# Recognition of a DUF7768 Domain by a Minibinder

The target is a DUF7768 domain-containing protein from the Terrabacteria group: MAMRRVIIESPYGKTVDGRQAGAIEIVRNVTYAQRAMAHSLSLGEAPYLSHLLYTQCLDDSDPVQRKQGIAAGRRWGDAAEVCAVYVDYGVTPGMKEGMKHHEQNRIGVAARSIGKNP

The starting minibinder: MKFKLFKPIKSKDDAIPQFKKLKKYQPWVKKNFPKNSLREILVKIALKAFKEFLEKGGDPDEFNKEFPKLEKVLNQ

Modelled complex:
Amino acid sequence: MAMRRVIIESPYGKTVDGRQAGAIEIVRNVTYAQRAMAHSLSLGEAPYLSHLLYTQCLDDSDPVQRKQGIAAGRRWGDAAEVCAVYVDYGVTPGMKEGMKHHEQNRIGVAARSIGKNP
Amino acid sequence: MKFKLFKPIKSKDDAIPQFKKLKKYQPWVKKNFPKNSLREILVKIALKAFKEFLEKGGDPDEFNKEFPKLEKVLNQ
């Protein structure tokens, strides 16, 4: 069985109401993103999560660089077969925009939870 | 190098030793991992989280939930 290409949506630097997240929330969101990647891998999928990658080489607090990273991630996401939205800590406005983008590209969008201790 | 960061906190006073431990760990990460690696970024953000907690207060339960998860990542 071929590994399905999955684009993952999860929170990073913004809260569910669209404000800048505090540092402890960002720590939570980064470790959660790694667990979401591991969860997708455990399902036999080929997951991609752009903010784990691009935040290592772009300044997400700079609006121009943030927009560049989002655009690059969506370009790779256009090759995905499914968009998995990990919702254990809610859905941010940026995640909603990503979901809408992939729906418009006719990629299926599915909500997911990694369980009791996300 | 494994680093044992987690000790449950009840107050700001409990957080100070853990903040100091993490500050001592940061130079080792900078020496042993690439600039802007995920470990360097996580340590930097975790130090900021401690600083915010010590300066402005916050919910100790938030730290107690997240630190074991962070420690696991840092020791992978």

No experiment stands behind the structures or binding outcomes described here; all are predictions.

## The second helix and its leading loop

The Ile45Phe + Ala49Phe + Glu62Val mutant is predicted to compromise affinity severely, leaving the starting design as the incumbent, the best so far. In the starting binder, Ile45 rests on the target's Ala23, Ile26 and Val27, Ala49 on its Ala23 and Ile24, and Glu62 on its Ile24. The mutant has no reliable docked structure. Adding two rings one helical turn apart may overcrowd this patch, although no swap can be blamed individually.

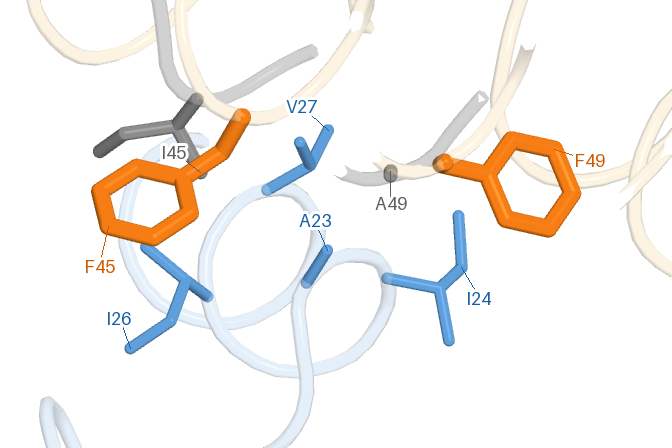
Ile45Phe and Ala49Phe beside target Ala23, Ile24, Ile26 and Val27, with old side chains in gray, new ones in orange and target residues in blue. In every panel, a dashed line is a polar contact in that particular model; the text counts only contacts that most of the models share.

For Ser37Pro + Leu38Ser + Ala49Asp, the predicted verdict is much worsened binding. The incumbent's Ser37 only grazes target Gln56, while Leu38 lies against target Gln34 and hydrogen-bonds to Gln56 through its backbone. No convincing complex emerges. Serine gives up most of leucine's packing surface, and aspartate brings a charge to the nonpolar target residues Ala23 and Ile24; either could be costly.

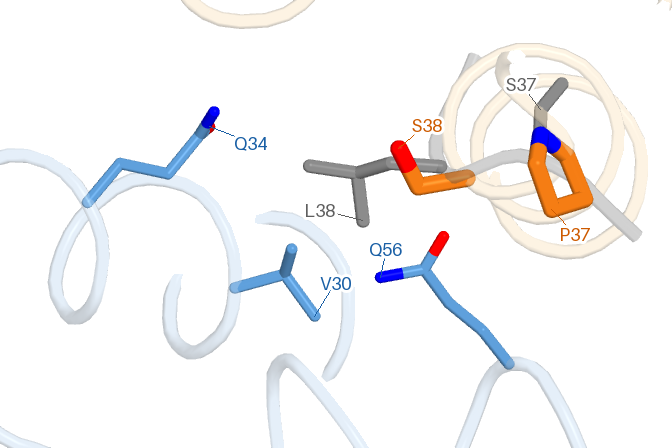
Leu38Ser and Ser37Pro, laid onto the earlier pose, near target Val30, Gln34 and Gln56.

With Lys48Asn + Ala49Gly + Glu52Asn, the binder is expected to hold the target far more loosely. All three original residues meet target Ala23: Lys48 and Ala49 by packing, Glu52 by a hydrogen bond to its backbone. The mutant cannot be placed with confidence. Shortening them together plausibly uncovers Ala23, and glycine and asparagine also support a helix poorly.

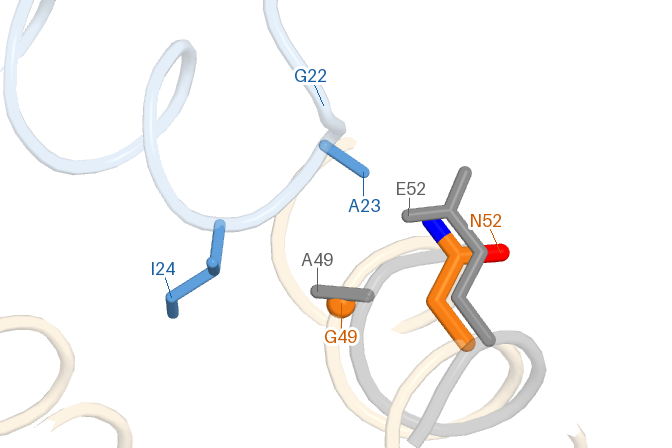
Ala49Gly and Glu52Asn, laid onto the earlier pose, near target Gly22, Ala23 and Ile24.

The Ile45Met + Lys65Asn variant is predicted to be an improved binder and becomes the incumbent. Met45 stays on target Ala23 and Ile26 but leaves Val27, which binder Leu42 now reaches. Binder Leu38 gains packing on target Leu52 and Gln56. Meanwhile, the binder's Ile41, Glu52 and Phe63 lose their holds on the target's Gln56, Ala23 and Ile24, respectively. Position 65 makes no lasting contact before or after. The helix may settle more comfortably in this arrangement, but the swaps cannot be credited separately.

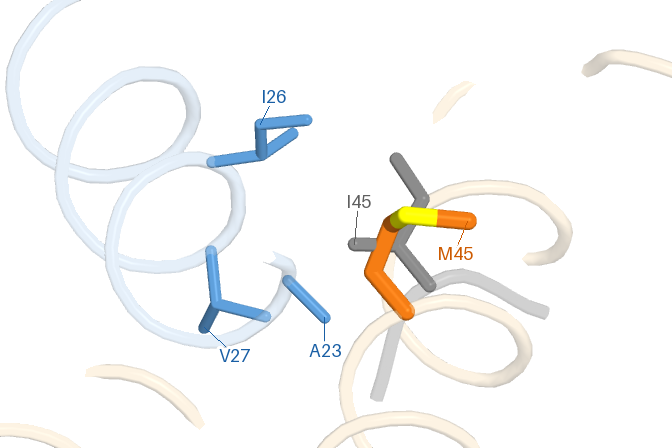
Ile45Met beside target Ala23, Ile26 and Val27.

The complex formed with Asn36Val + Leu42Phe is likely far looser than the incumbent's, and no dependable model of it is obtained. Binder Asn36 had rested on target Gln56, and Leu42 on target Val27, Val30 and Thr31. A rigid ring may not fit where leucine does, while valine removes a polar side chain from the loop.

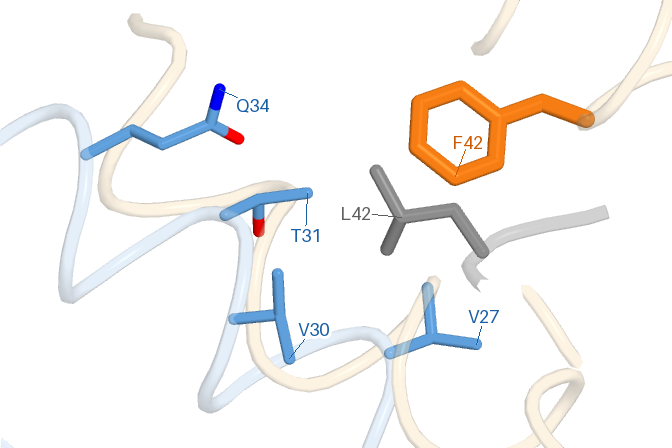
Leu42Phe, laid onto the earlier pose, against target Val27, Val30, Thr31 and Gln34.

The Leu42Ile + Ala46Thr + Lys48Val mutant is predicted to compromise affinity. Ile42 keeps target Val30 but loses Val27 and Thr31. Thr46 only brushes target Val27, as alanine did, and Val48 still covers target Ala23. On the third helix, binder Glu66 and Phe67 leave target Ile24 as Phe63 returns to it, and Glu66 gains a hydrogen bond to target Thr31. Leucine's shape seems to matter at 42, though three side chains branched close to the backbone could also strain the helix.

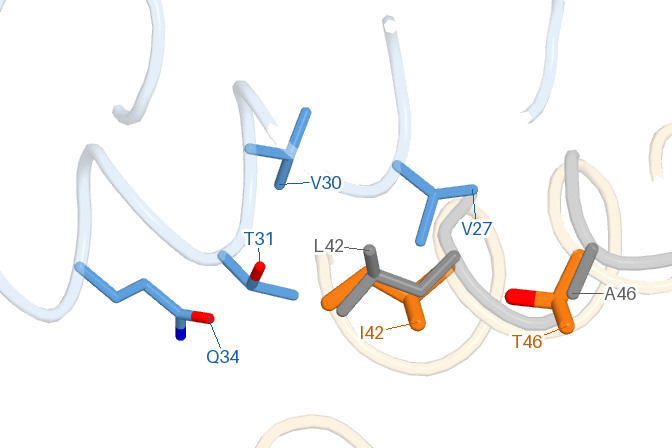
Leu42Ile and Ala46Thr near target Val27, Val30, Thr31 and Gln34.

For Asn36Arg + Leu42Asp + Phe67His, the computed verdict is sharply worsened binding, with no trustworthy pose. The swaps alter the binder's contacts with target Gln56, the Val27–Val30 surface and Ile24, respectively. Aspartate at 42 is a natural suspect, because burying a carboxylate against valines strips away its water without supplying a partner.

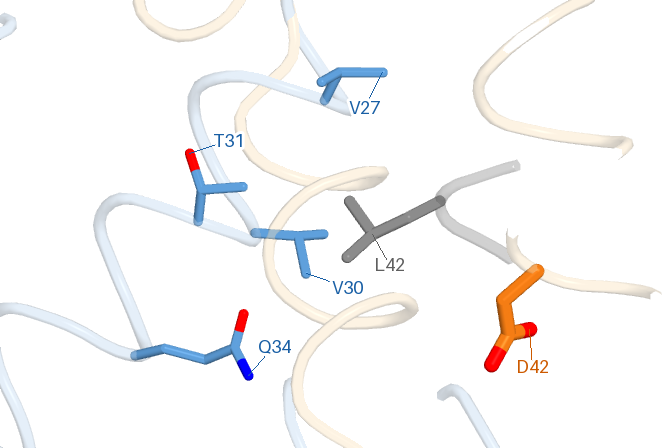
Leu42Asp, laid onto the earlier pose, facing target Val27, Val30, Thr31 and Gln34.

With Asn36Leu + Met45Val, the binder is predicted to grip much more loosely, and its placement is uncertain. Valine may be too short to replace Met45 on target Ala23 and Ile26. However, every mutant that removes binder Asn36 from target Gln56 has fared badly, so the loop swap could equally be responsible.

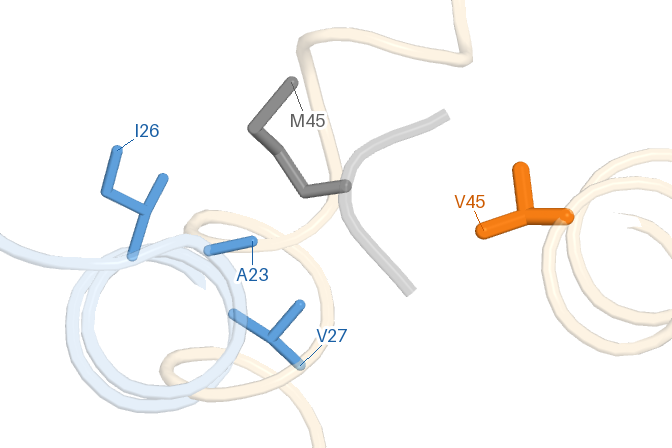
Met45Val, laid onto the earlier pose, beside target Ala23, Ile26 and Val27.

## The polar rim and the third helix

The Ile41Arg + Met45Phe variant is computed to be an improved binder and takes over as the incumbent. Where Ile41 scarcely reached target Thr55, Arg41 packs against it and hydrogen-bonds to both Thr55 and target Tyr12. Phe45 covers target Ala23 and Ile26, as methionine did. Binder Lys69 gains a hydrogen bond to target Asn117, while Leu38 loses its packing on target Gln56.

Arginine's reach and hydrogen-bond donors appear well matched to these hydroxyl-bearing residues, though its contribution is not isolated. Phe45 is evidently acceptable here, suggesting that the first mutant suffered from its other swaps or their combination.

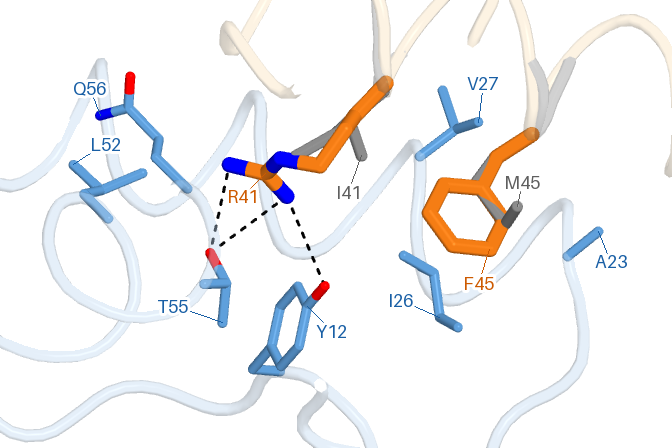
Met45Phe and Ile41Arg among target Tyr12, Ala23, Ile26, Val27, Leu52, Thr55 and Gln56.

The complex bearing Arg41Glu + Phe45Thr + Glu66Ala is likely looser than the incumbent's. Glu41 forfeits the bonds to target Tyr12 and Thr55 and only skims target Lys14. Thr45 touches target Ala23, Ile26 and Val27, but offers less nonpolar surface than a ring. Ala66 gives up glutamate's packing on target Ile24 and Arg28. Binder Phe63 regains target Ile24, Asn65 bonds to target Tyr89 and the Leu38 backbone bonds to target Gln56, yet these gains apparently fall short.

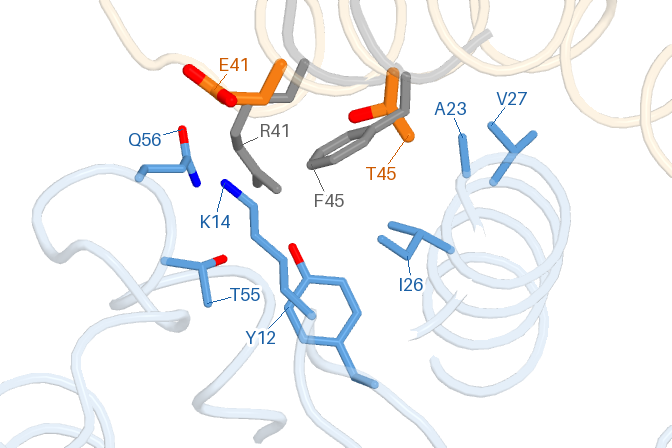
Phe45Thr and Arg41Glu near target Tyr12, Lys14, Ala23, Ile26, Val27 and Thr55.

The Ala49Val + Lys69Asp mutant is predicted to compromise affinity heavily and yields no credible docking. Binder Lys69 lies against the similarly charged target Arg35, so an acid might seem attractive. But lysine also hydrogen-bonds to target Tyr89 and Asn117, which short aspartate probably cannot reach. Valine at 49 may separately crowd target Ala23 and Ile24.

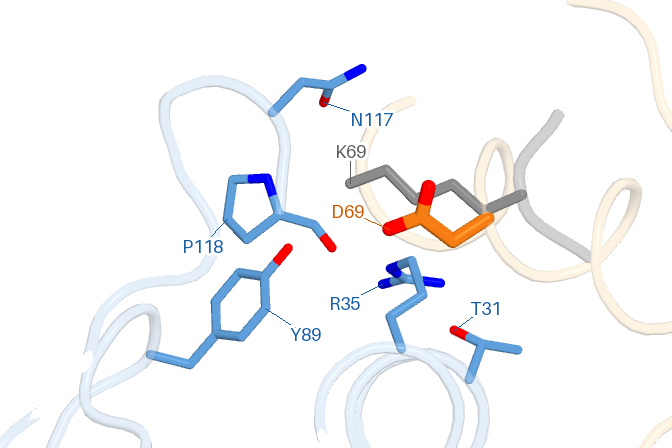
Lys69Asp, laid onto the earlier pose, near target Thr31, Arg35, Tyr89, Asn117 and Pro118.

For Ser37Gln + Lys48Asn + Leu70Ile, the predicted verdict is greatly worsened binding, again without a well-defined complex. Binder Ser37 had little contact, whereas Lys48 covered target Ala23 and Leu70 met target Val27. Losing lysine's long stalk or moving leucine's branch could spoil the packing, but the cause remains unresolved.

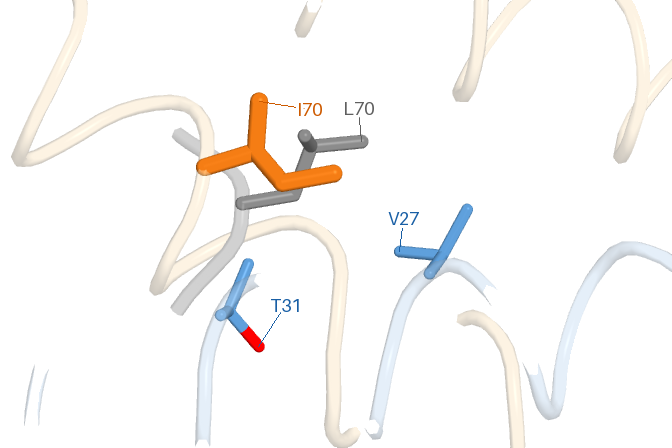
Leu70Ile beside target Val27 and Thr31.

With Phe33Tyr + Glu66Ala + Val73Ile, the binder is expected to hold the target more tightly, and this mutant becomes the incumbent. Position 33 has no persistent target contact either way. Ile73 keeps valine's place on target Thr31 and Gln34 with slightly more bulk. Ala66 withdraws from target Arg28 and only grazes Ile24 and Val27, while binder Phe63 packs against target Ile24, Asn65 bonds to target Tyr89 and Lys69 settles on target Asn117.

The Phe63 and Asn65 contacts appear in both mutants carrying Glu66Ala, so a small residue may let the third helix reseat. Their opposite outcomes show that the accompanying swaps matter too.

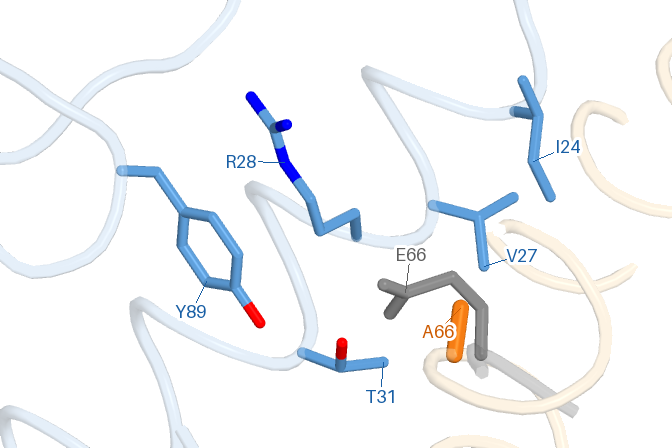
Glu66Ala near target Ile24, Val27, Arg28, Thr31 and Tyr89.

## Packing across both helices

The Leu38Tyr + Pro68Leu variant is predicted to be a badly impaired binder, with no secure position on the target. Tyrosine may be too bulky for Leu38's seat on target Gln34. Binder Pro68 makes no regular target contact, so any effect of replacing it would probably come through the shape of the third helix.

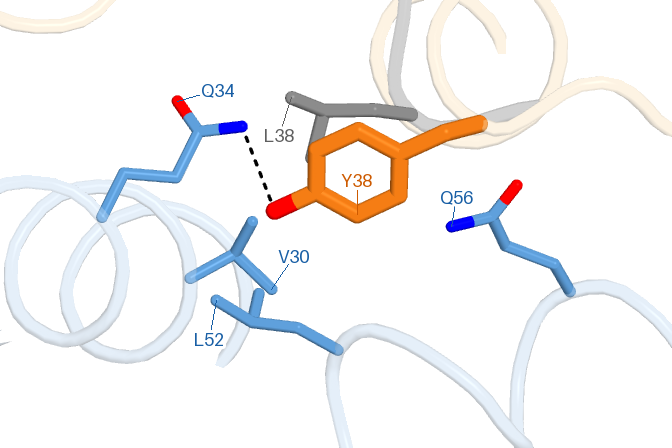
Leu38Tyr near target Val30, Gln34, Leu52 and Gln56.

The complex with Phe45Met + Pro68Leu is likely much looser than the incumbent's. Met45 retains target Ala23 and Ile26 and adds Val27, while Leu68 stays clear of the target. The binder's Leu38 backbone gains a bond to target Gln56, but its Leu42, Glu62 and Asn65 lose the target's Val27, Ile24 and Tyr89, respectively. Methionine served in an earlier incumbent, which casts suspicion on Pro68Leu, although the setting of position 45 has since changed.

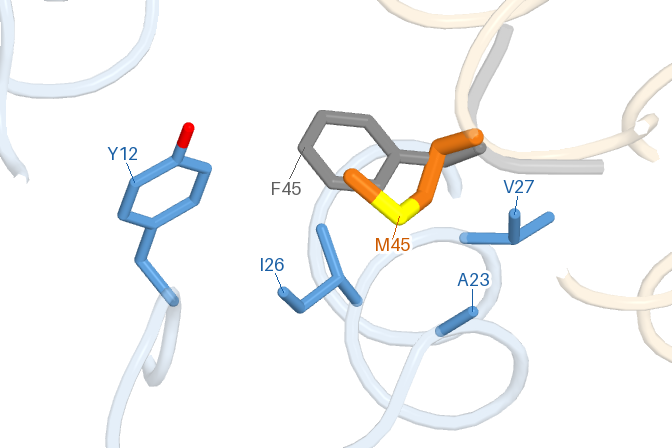
Phe45Met beside target Tyr12, Ala23, Ile26 and Val27.

The Leu38Tyr + Phe45Met + Ala46Gly mutant is predicted to compromise affinity severely. Tyr38 hydrogen-bonds to target Gln34 and lies on Gln56, Met45 moves from target Ala23 and Ile26 to Val27 and Val30, and Gly46, like alanine, hardly meets Val27. Binder Arg41 picks up target Gln56, and Glu52 packs against and bonds to target Ala23. However, binder Asn36 leaves Gln56, and Leu42 loses both target valines. The helix appears to shift, with new peripheral contacts failing to repay the loss of central packing.

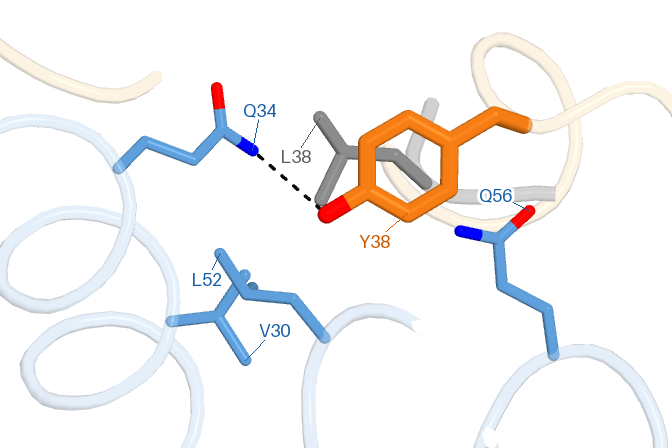
Leu38Tyr among target Val30, Gln34, Leu52 and Gln56.

For Glu40Ala + Ala46Gly + Lys69Gln, the computed verdict is worsened binding. Position 40 remains away from the target, and 46 still only brushes target Val27. Gln69 removes the like-charge pairing with target Arg35 and packs against target Thr31, Arg35 and Pro118. It also surrenders lysine's hydrogen bonds to Asn117 and the Pro118 backbone, and binder Asn65 loses target Tyr89. Those bonds may be worth more than the repulsion costs, though glycine could also weaken the second helix.

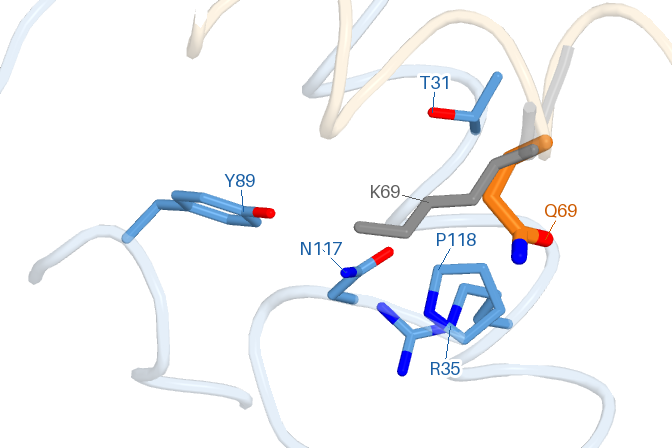
Lys69Gln near target Thr31, Arg35, Tyr89, Asn117 and Pro118.

## What the target asks of a binder

The best design carries Phe33Tyr + Ile41Arg + Ile45Phe + Lys65Asn + Glu66Ala + Val73Ile. Its interface is modelled with confidence, and it is predicted to bind far better than the starting design: MKFKLFKPIKSKDDAIPQFKKLKKYQPWVKKNYPKNSLRERLVKFALKAFKEFLEKGGDPDEFNNAFPKLEKILNQ

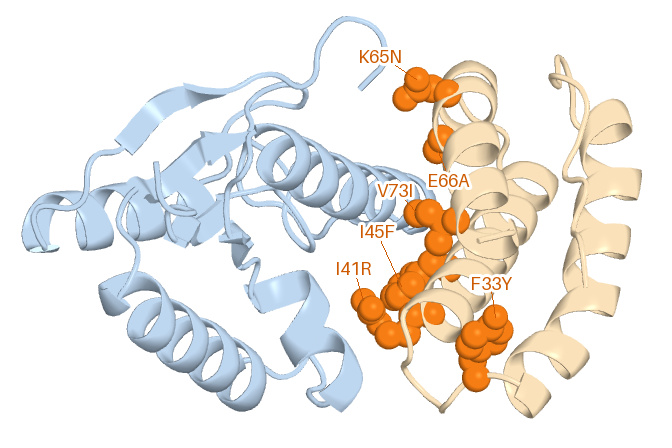
The final complex, with the target in pale blue, the binder in pale orange and side chains that differ from the start as orange spheres.

The predictions favor a closely fitted nonpolar face over the target's Ala23, Ile24, Ile26, Val27 and Val30. The binder supplies leucine at 42, a large hydrophobic residue such as phenylalanine at 45, alanine at 49 and phenylalanine at 63, edged by the stalks of Lys48 and Glu62. Aliphatic side chains at 38 and 73 cover target Gln34, with Ile73 also meeting Thr31.

Around that face, the models favor polar side chains of suitable reach: Arg41 for target Tyr12 and Thr55, Asn65 for target Tyr89, Lys69 for target Asn117 and Pro118, and Asn36 against target Gln56. A small residue at 66 may help the third helix settle.

Because swaps come in groups, the warnings apply to combinations. The predictions disfavor mutants that replace binder Asn36, Leu38, Leu42, Lys48, Ala49, Pro68 or Lys69, shrink position 45, or put glycine in the second helix. Above all, they favor adding hydrogen bonds at the rim while keeping the central packing intact.